Ribonuclease R, from Gammaproteobacteria, posed a problem of mixed chemistry. The site combined an arginine-rich helix, scattered carboxylates, exposed backbone and a small hydrophobic patch, so a binder had to negotiate both signs of charge while covering a greasy surface.

The target, possibly a single domain of the enzyme: MSKDPFQEREAEKYENPIPSREFILAHLEKREKPASREELAAEMNIQGDEQLEALRRRLRAMERDGQLVFTRRQCYVLPERLDLLAR

The starting 94-residue minibinder: ENEDEDEDVNENEISYRTLIRIIEFFLRRNVPNRRARRIILRQARRALGDPRRYSRRVLRFILRFVYRRARARVRGRRRAAAEARIERIARLLV

The predicted pose of the binder on its target:
Amino acid sequence: MSKDPFQEREAEKYENPIPSREFILAHLEKREKPASREELAAEMNIQGDEQLEALRRRLRAMERDGQLVFTRRQCYVLPERLDLLAR
Amino acid sequence: ENEDEDEDVNENEISYRTLIRIIEFFLRRNVPNRRARRIILRQARRALGDPRRYSRRVLRFILRFVYRRARARVRGRRRAAAEARIERIARLLV
């Protein structure tokens, strides 16, 4: 399991932290395919109602900020990957 | 806006920043001239109006709008491929 280099920053903000935005982006960079919230949670070992809700909020905030694209199949993908996926 | 602040987001909507990022990546791959990319991006921003959330149908419309303005700057033999990619991106997101 990859270690989040920003884990200390997250722990300072949250009692039960989830992976940082930077870690999530790096994770999606390594994936070939779009990932659902559930797939991301499983792959990053995120468990617990609070942590899962925090992930939902973080993913939505990342989409709001232009870091992720949410597809019609309810998956997240990096914006730079859309052209490649559309081949 | 605050990092991670929760928003009630309709899954059938897409943010202004996401639309702009999609347009920027398309232009970077298909329009080599930086000044031309800036002009087309400015035209797309004007067409979108004030930043807000948009229905996903707006995505299809704005991508076609951008393609029509970029078309002359896409090499002729690549135009059909670029247009097909715009339509496939729309299918993934709309």
């Amino acid at each position: 399991m990859s270690k989040d280099p920003f884990q200390e920053r997250e722990a300072e903000k949250y009692e039960n932290p989830i992976p940082s935005r930077e870690f999530i982006l790096a994770h999606l960079e390594k994936r070939e395919k779009p990932a659902s919230r559930e797939e991301l949670a499983a792959e990053m070992n995120i468990q617990g109602d609070e942590q899962l809700e925090a992930l939902r909020r973080r993913l939505r905030a990342m989409e709001r900020d232009g870091q992720l694209v949410f597809t019609r199949r309810q998956c997240y993908v990096l914006p730079e990957r859309l052209d490649l996926l559309a081949r | 806006e605050n990092e991670d602040e929760d928003e009630d987001v309709n899954e059938n909507e897409i943010s202004y920043r996401t639309l702009i990022r999609i347009i920027e990546f398309f232009l970077r791959r298909n329009v080599p001239n930086r000044r031309a990319r800036r002009i087309i991006l400015r035209q797309a921003r004007r067409a979108l109006g004030d930043p807000r959330r948009y229905s996903r149908r707006v995505l299809r419309f704005i991508l076609r709008f951008v393609y029509r303005r970029a078309r002359a700057r896409v090499r002729g033999r690549r135009r059909a491929a670029a247009e097909a990619r715009i339509e496939r991106i729309a299918r993934l997101l709309v």

All structures and outcomes here were computed, and none was tested at the bench. Each mutant was made from the incumbent, the best design up to that point, and compared with it. Swapped residues always belong to the binder.

## Mutant 1: position 29

Histidine in place of Arg29 was computed to be strongly negative for binding. The arginine, on the first helix, had formed a salt bridge with the target's Asp83, and the mutant had no reliable pose. Histidine, shorter and mostly neutral, was probably a poor substitute.

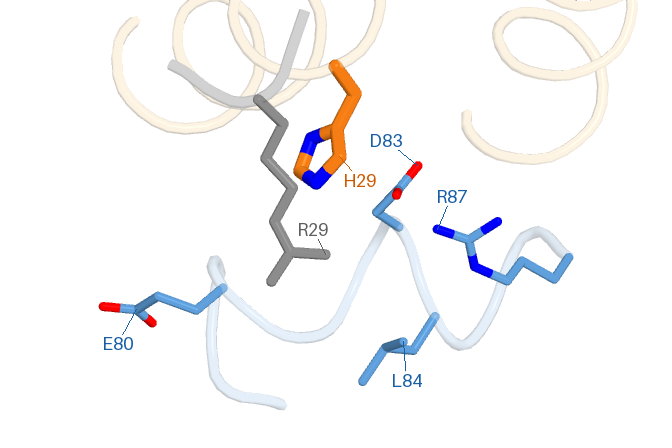
Histidine in place of Arg29 near the target's Glu80, Asp83 and Arg87, with the old side chain gray, the new one orange and target residues blue. In every panel, a dashed line is a polar contact in that particular model; only those that persist from model to model count as bonds in the text.

## Mutant 2: positions 18 and 29

Alanine in place of Thr18, with lysine in place of Arg29, weakened predicted affinity. Thr18 had hydrogen-bonded to the target's Glu63 and leaned on Val69. Alanine removed its hydroxyl, while lysine preserved the charge at 29. The docking became uncertain, and either swap could have been responsible.

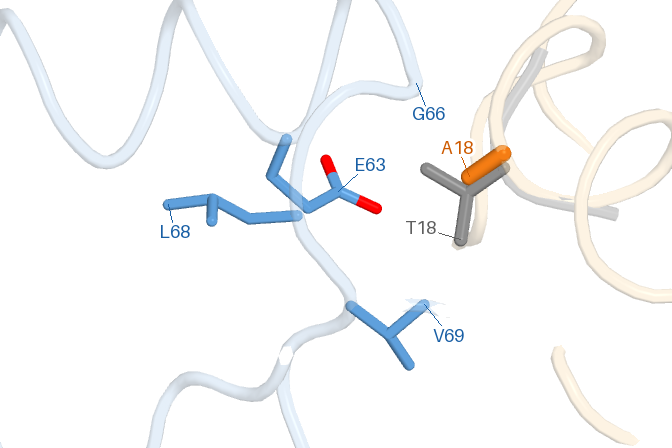
Alanine in place of Thr18, with the target's Glu63, Gly66, Leu68 and Val69.

## Mutant 3: position 94

Following the swap to aspartate in place of Val94, the modelled complex showed impaired binding. This terminal residue had hydrogen-bonded through its backbone to the target's Arg72. Aspartate might have been expected to suit an arginine, yet no dependable pose emerged, and the contacts did not say why.

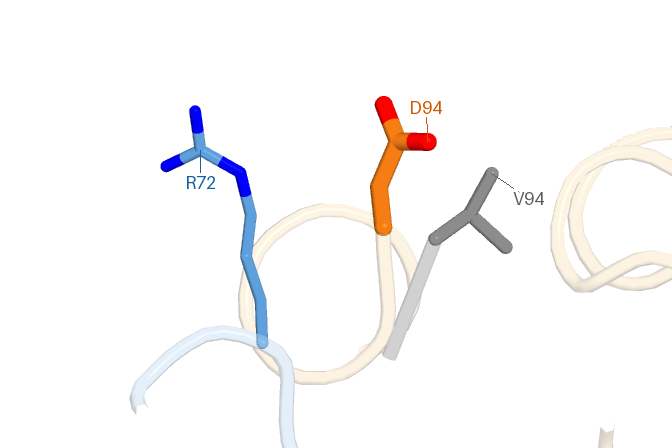
Aspartate in place of Val94, with the target's Arg72.

## Mutant 4: positions 4 and 29

With alanine in place of Asp4 and lysine in place of Arg29, the binder was predicted to underperform the incumbent. Asp4, in the acidic opening loop, had paired with the target's Arg21 and Arg58. Losing that charge may have unsettled the docking, although lysine at 29 had now featured in two setbacks.

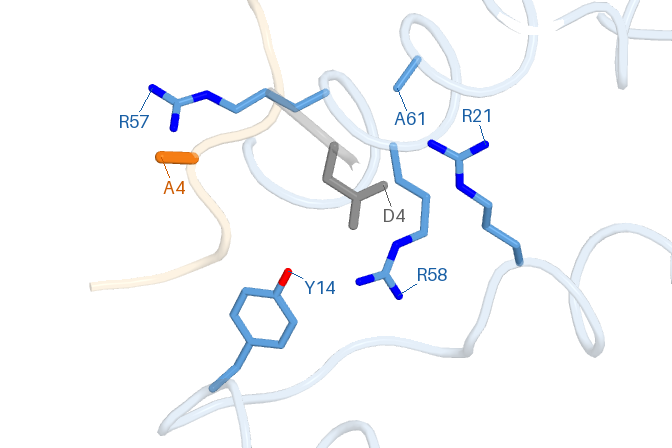
Alanine in place of Asp4, laid onto the earlier pose near the target's Arg21, Arg57 and Arg58.

## Mutant 5: position 22

Alanine in place of Ile22 came out strongly negative for computed binding. Ile22 had rested against the target's Leu82 in the hydrophobic patch. A methyl group presumably left too little to cover it, and the binder found no convincing placement.

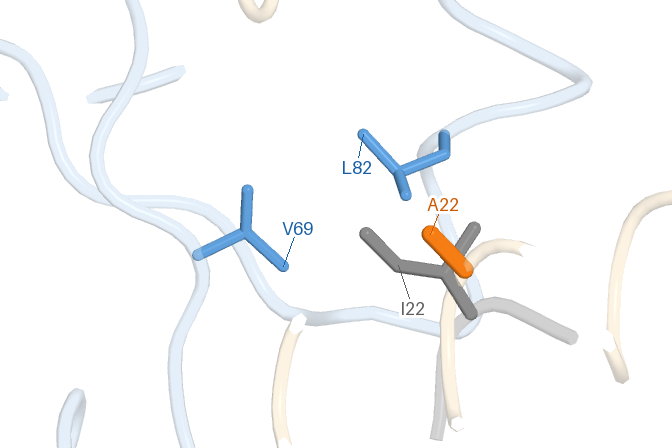
Alanine in place of Ile22, with the target's Val69 and Leu82.

## Mutant 6: position 21

Serine in place of Arg21 lowered predicted affinity. From the first helix, the arginine had hydrogen-bonded to the backbone of the target's Gly66 and lain against Pro79. Serine probably lacked the reach for either job, and the pose became doubtful.

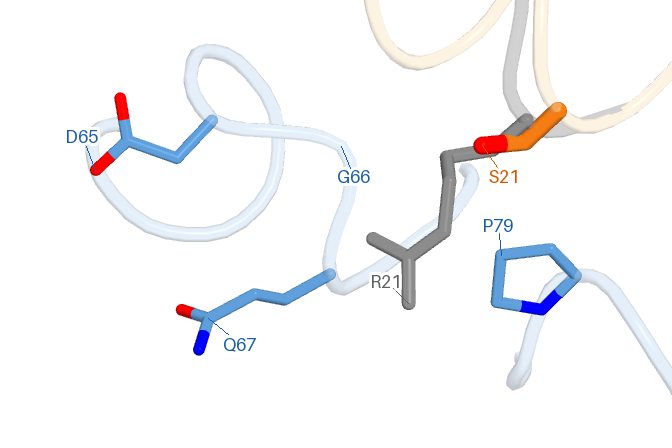
Serine in place of Arg21, with the target's Gly66, Gln67 and Pro79.

## Mutant 7: position 17

After serine went in place of Arg17, modelled binding was impaired. Arg17 had formed a salt bridge with the target's Asp65 and lain against Arg64 despite their like charges. The mutant could not be placed with assurance; the missing charge or the missing length might explain it.

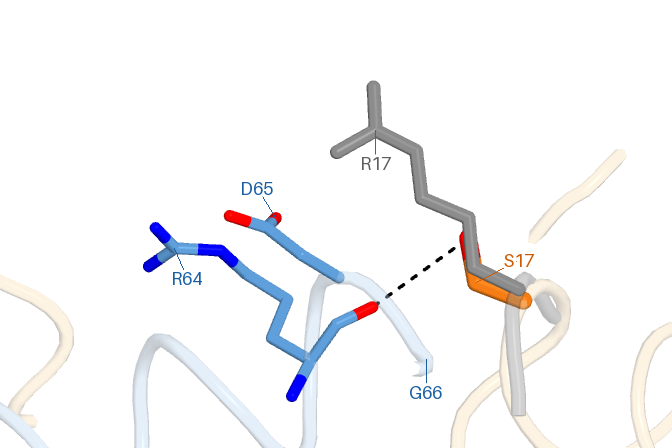
Serine in place of Arg17, with the target's Arg64, Asp65 and Gly66.

## Mutant 8: positions 11, 85 and 94

With threonine in place of Glu11, methionine in place of Arg85 and glycine in place of Val94, the binder was predicted roughly to match the incumbent. Thr11 still met the target's Phe70 but gave up polar links to Arg60 and Gln74. Met85 lost the salt bridge to Asp83, and Gly94 only grazed Arg72. New packing elsewhere, including binder Phe25 against target Leu82, may have compensated. The swaps were not kept.

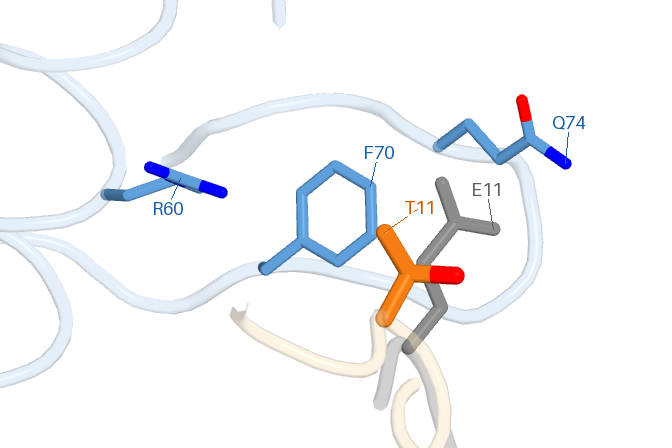
Threonine in place of Glu11, with the target's Arg60, Phe70 and Gln74.

## Mutant 9: positions 11, 12 and 94

Isoleucine in place of Glu11, with aspartate in place of both Asn12 and Val94, was computed to be very unfavorable for binding. The swaps disturbed three loop residues that had held the target's Arg60, Gln74 and Arg72, and left no trustworthy pose. Asp94 had already hurt alone, but the blame could not be divided.

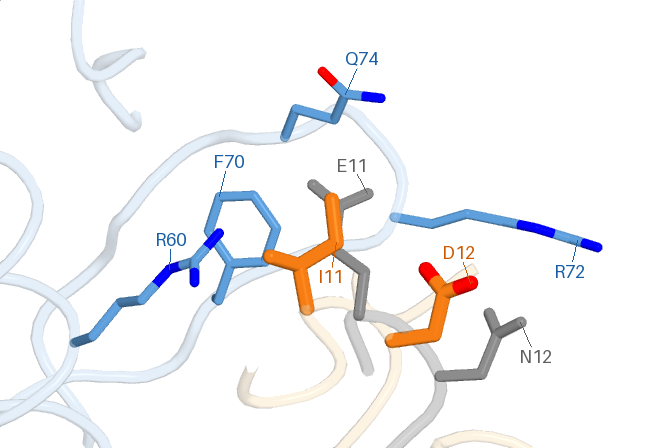
Isoleucine in place of Glu11 and aspartate in place of Asn12, with the target's Arg60, Phe70, Arg72 and Gln74.

## Mutant 10: position 11

Tyrosine in place of Glu11 reduced predicted affinity. It removed the charge that had paired with the target's Arg60, and the docking was unresolved. Since uncharged threonine had been tolerated alongside other swaps, the ring's bulk beside Phe70 may also have mattered.

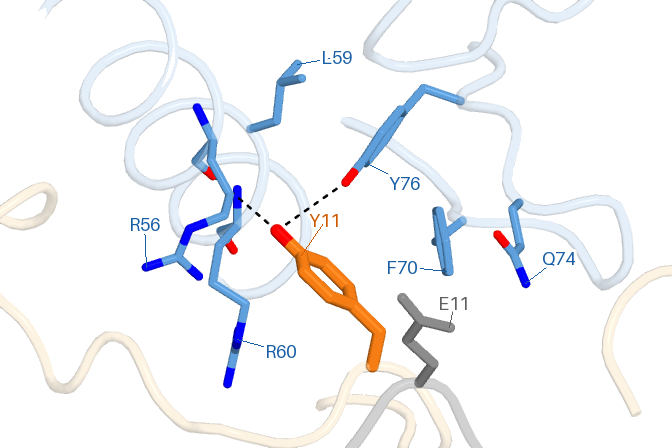
Tyrosine in place of Glu11, with the target's Arg56, Arg60, Phe70 and Gln74.

## Mutant 11: position 91

Following the swap to aspartate in place of Arg91, the complex showed improved predicted binding. On the last helix, Arg91 had made no lasting contact, and aspartate merely brushed the target's Arg72. The charge reversal may have eased repulsion from that basic neighborhood. Elsewhere, binder Arg21 gained a salt bridge to target Glu80. This mutant became the incumbent.

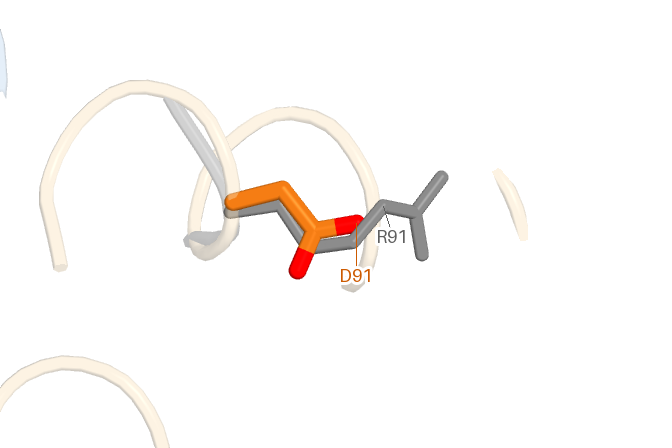
Aspartate in place of Arg91, with no target residue close enough to be drawn.

## Mutant 12: positions 1, 5 and 21

With lysine in place of Glu1, aspartate in place of Glu5 and glutamine in place of Arg21, the binder was expected to fall short of the incumbent. Position 1 lost salt bridges to the target's Arg9 and Lys13, and position 5 lost one to Arg64. Gln21 stayed against Pro79 but let go of Gly66 and Glu80. Any of these polar losses could have contributed.

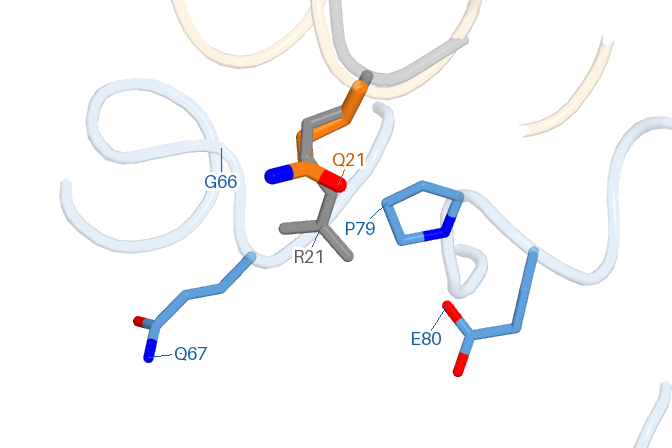
Glutamine in place of Arg21, with the target's Gly66, Pro79 and Glu80.

## Mutant 13: positions 18 and 92

Alanine in place of both Thr18 and Leu92 was computed to be positive for binding. Ala18 gave up hydrogen bonds to the target's Glu63 and Leu68 backbone. Ala92 shed contacts with Leu82 and Leu85 but kept its main-chain hydrogen bond to Arg72. Smaller side chains perhaps let the helices settle differently, since binder Ile89 now met target Leu82 and binder Arg88 engaged Asp83. Both swaps were carried forward.

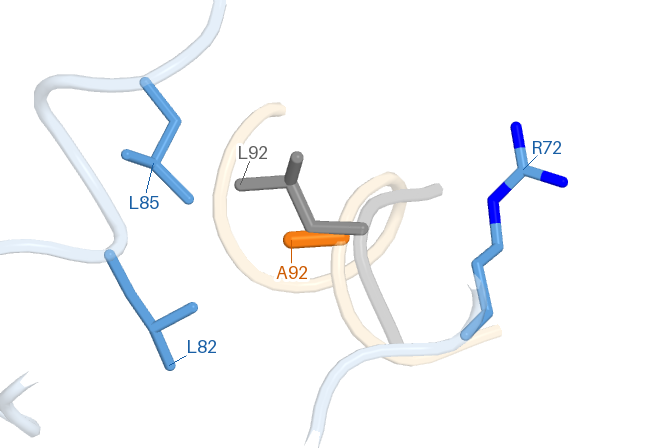
Alanine in place of Leu92, with the target's Arg72, Leu82 and Leu85.

## Mutant 14: positions 14 and 93

Lysine in place of Ile14, with tyrosine in place of Leu93, sharply weakened predicted affinity. Ile14, on a strand, had only skimmed the target's Glu63, whereas Leu93 had sat against Leu82. No credible pose remained. Tyrosine may have crowded the patch, though the lysine could not be excluded.

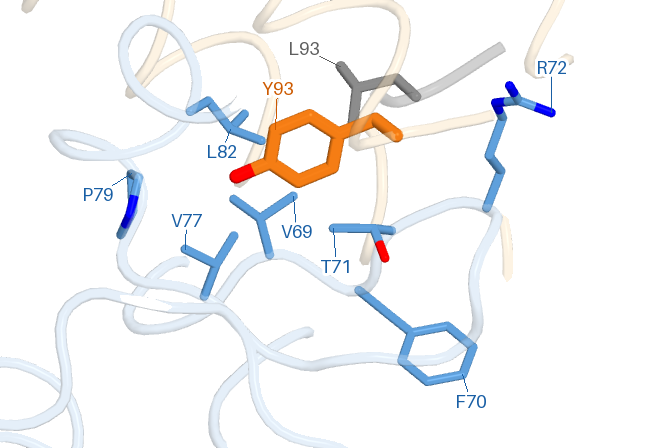
Tyrosine in place of Leu93, laid onto the earlier pose near the target's Val69, Thr71 and Leu82.

## Mutant 15: positions 4, 7 and 93

Following swaps to serine in place of Asp4, alanine in place of Glu7 and threonine in place of Leu93, modelled binding was badly impaired. Neither acid had held a firm contact in the incumbent, while the smaller, polar Thr93 scarcely reached the target's Leu82. Lost hydrophobic contact was a plausible cause, as was the reduced negative charge.

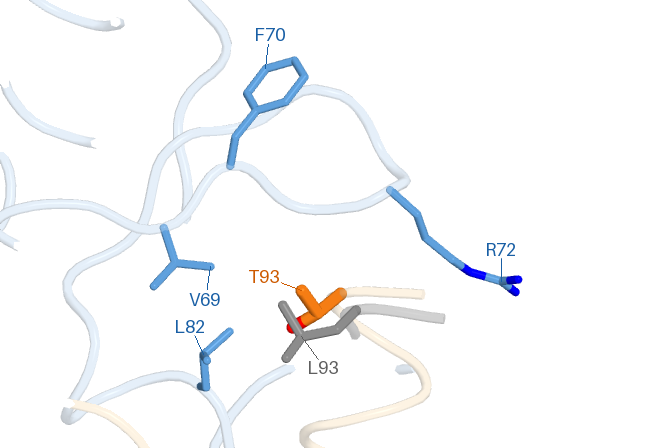
Threonine in place of Leu93, with the target's Val69, Arg72 and Leu82.

## Mutant 16: positions 22 and 25

With tryptophan in place of Ile22 and tyrosine in place of Phe25, the binder was predicted to trail the incumbent by far. Ile22 had fitted against the target's Val69 and Leu82, and Phe25 against Pro79 and Glu80. Enlarging both probably overfilled this face, and the binder had no well-defined position.

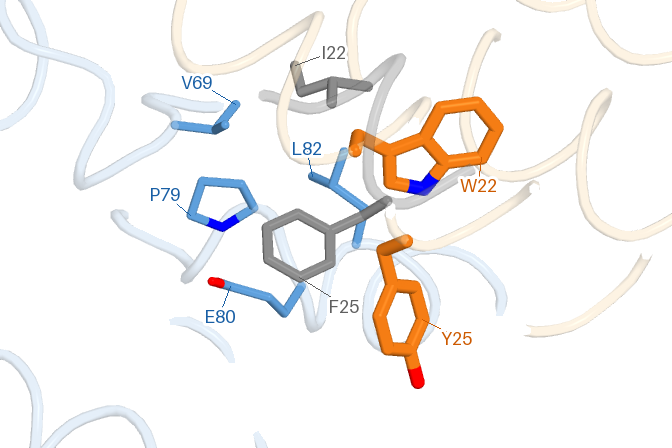
Tryptophan in place of Ile22 and tyrosine in place of Phe25, with the target's Val69, Pro79, Glu80 and Leu82.

## Mutant 17: positions 4, 17 and 85

Glutamate in place of both Asp4 and Arg17, with phenylalanine in place of Arg85, was computed to favor binding. Glu4 stayed free of the target. Glu17 still lay against the target's Asp65 without a salt bridge, and Phe85 traded its predecessor's salt bridge for packing against Asp83 and Ala86. The pose shifted, bringing binder Phe25 onto target Leu82 and breaking the bridge from binder Arg29 to Asp83. Better packing may have outweighed the lost ion pairs, though no single swap could be credited. All three were kept.

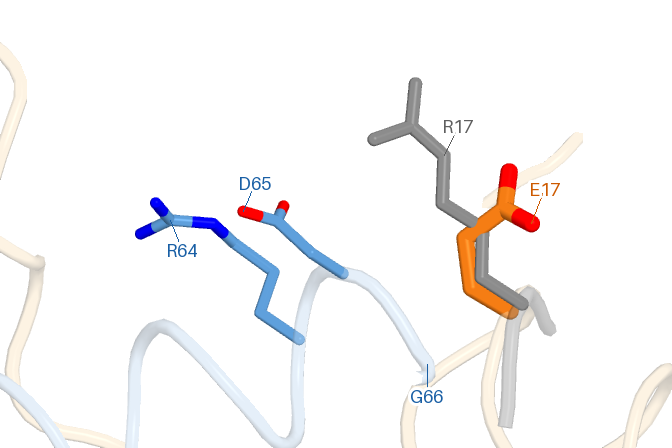
Glutamate in place of Arg17, with the target's Arg64, Asp65 and Gly66.

## Mutant 18: position 11

Aspartate in place of Glu11 greatly weakened predicted affinity. It retained the contact with the target's Phe70 and even gained a salt bridge to Arg60, so the contacts did not explain the loss.

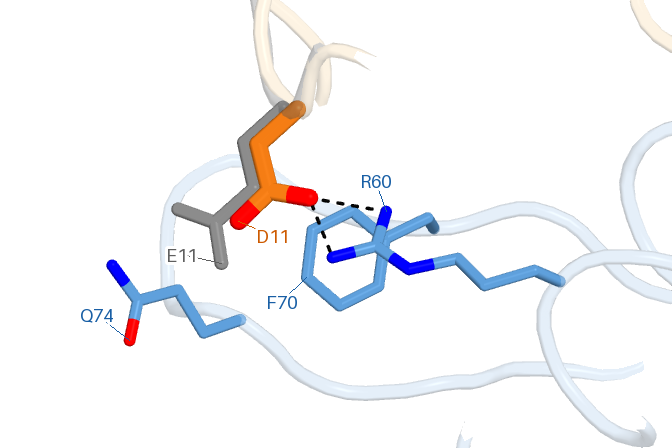
Aspartate in place of Glu11, with the target's Arg60, Phe70 and Gln74.

## What the target wanted

The best design was mutant 17, with a confidently modelled interface and far better predicted binding than the start. It carried Glu4, Glu17, Ala18, Phe85, Asp91 and Ala92.

Its sequence: ENEEEDEDVNENEISYEALIRIIEFFLRRNVPNRRARRIILRQARRALGDPRRYSRRVLRFILRFVYRRARARVRGRRRAAAEAFIERIADALV

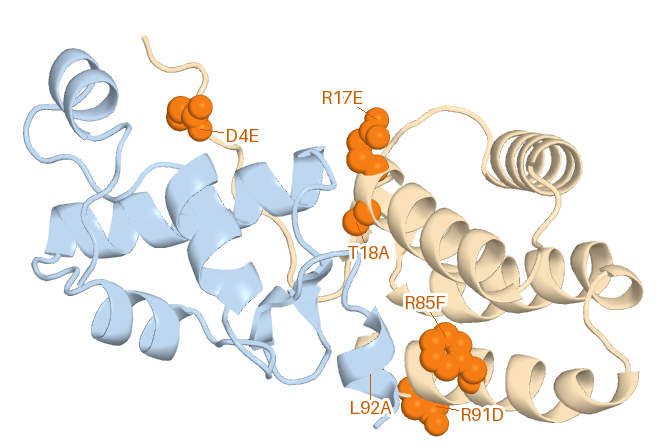
The final complex, with the target pale blue, the binder pale orange and side chains changed from the start as orange spheres.

The predictions favored covering the target's Val69, Leu82 and Leu85 with hydrophobic side chains: the binder's Ile22, Phe25, Ile89 and Leu93, with Phe85 alongside. Mutants that shrank or enlarged residue 22 or 93 all fared badly, although only alanine at 22 was tried alone.

Around that patch, the favored binder had Arg21 reaching the target's Gly66 and Glu80, and Ser15 and Arg53 holding Glu63. Binder Arg56 and Ala92 bonded to the target's backbone at Phe70 and Arg72, while the acidic loop's Asp6 and Asp8 paired with target Arg64 and Arg56.

The predictions also favored keeping Glu11 and Arg29 and putting aspartate at 91, while disfavoring serine at 17 or 21 and aspartate at 11 or 94. Salt bridges alone were a poor guide: the computed binding rose when several were exchanged for packing, and fell when one was gained.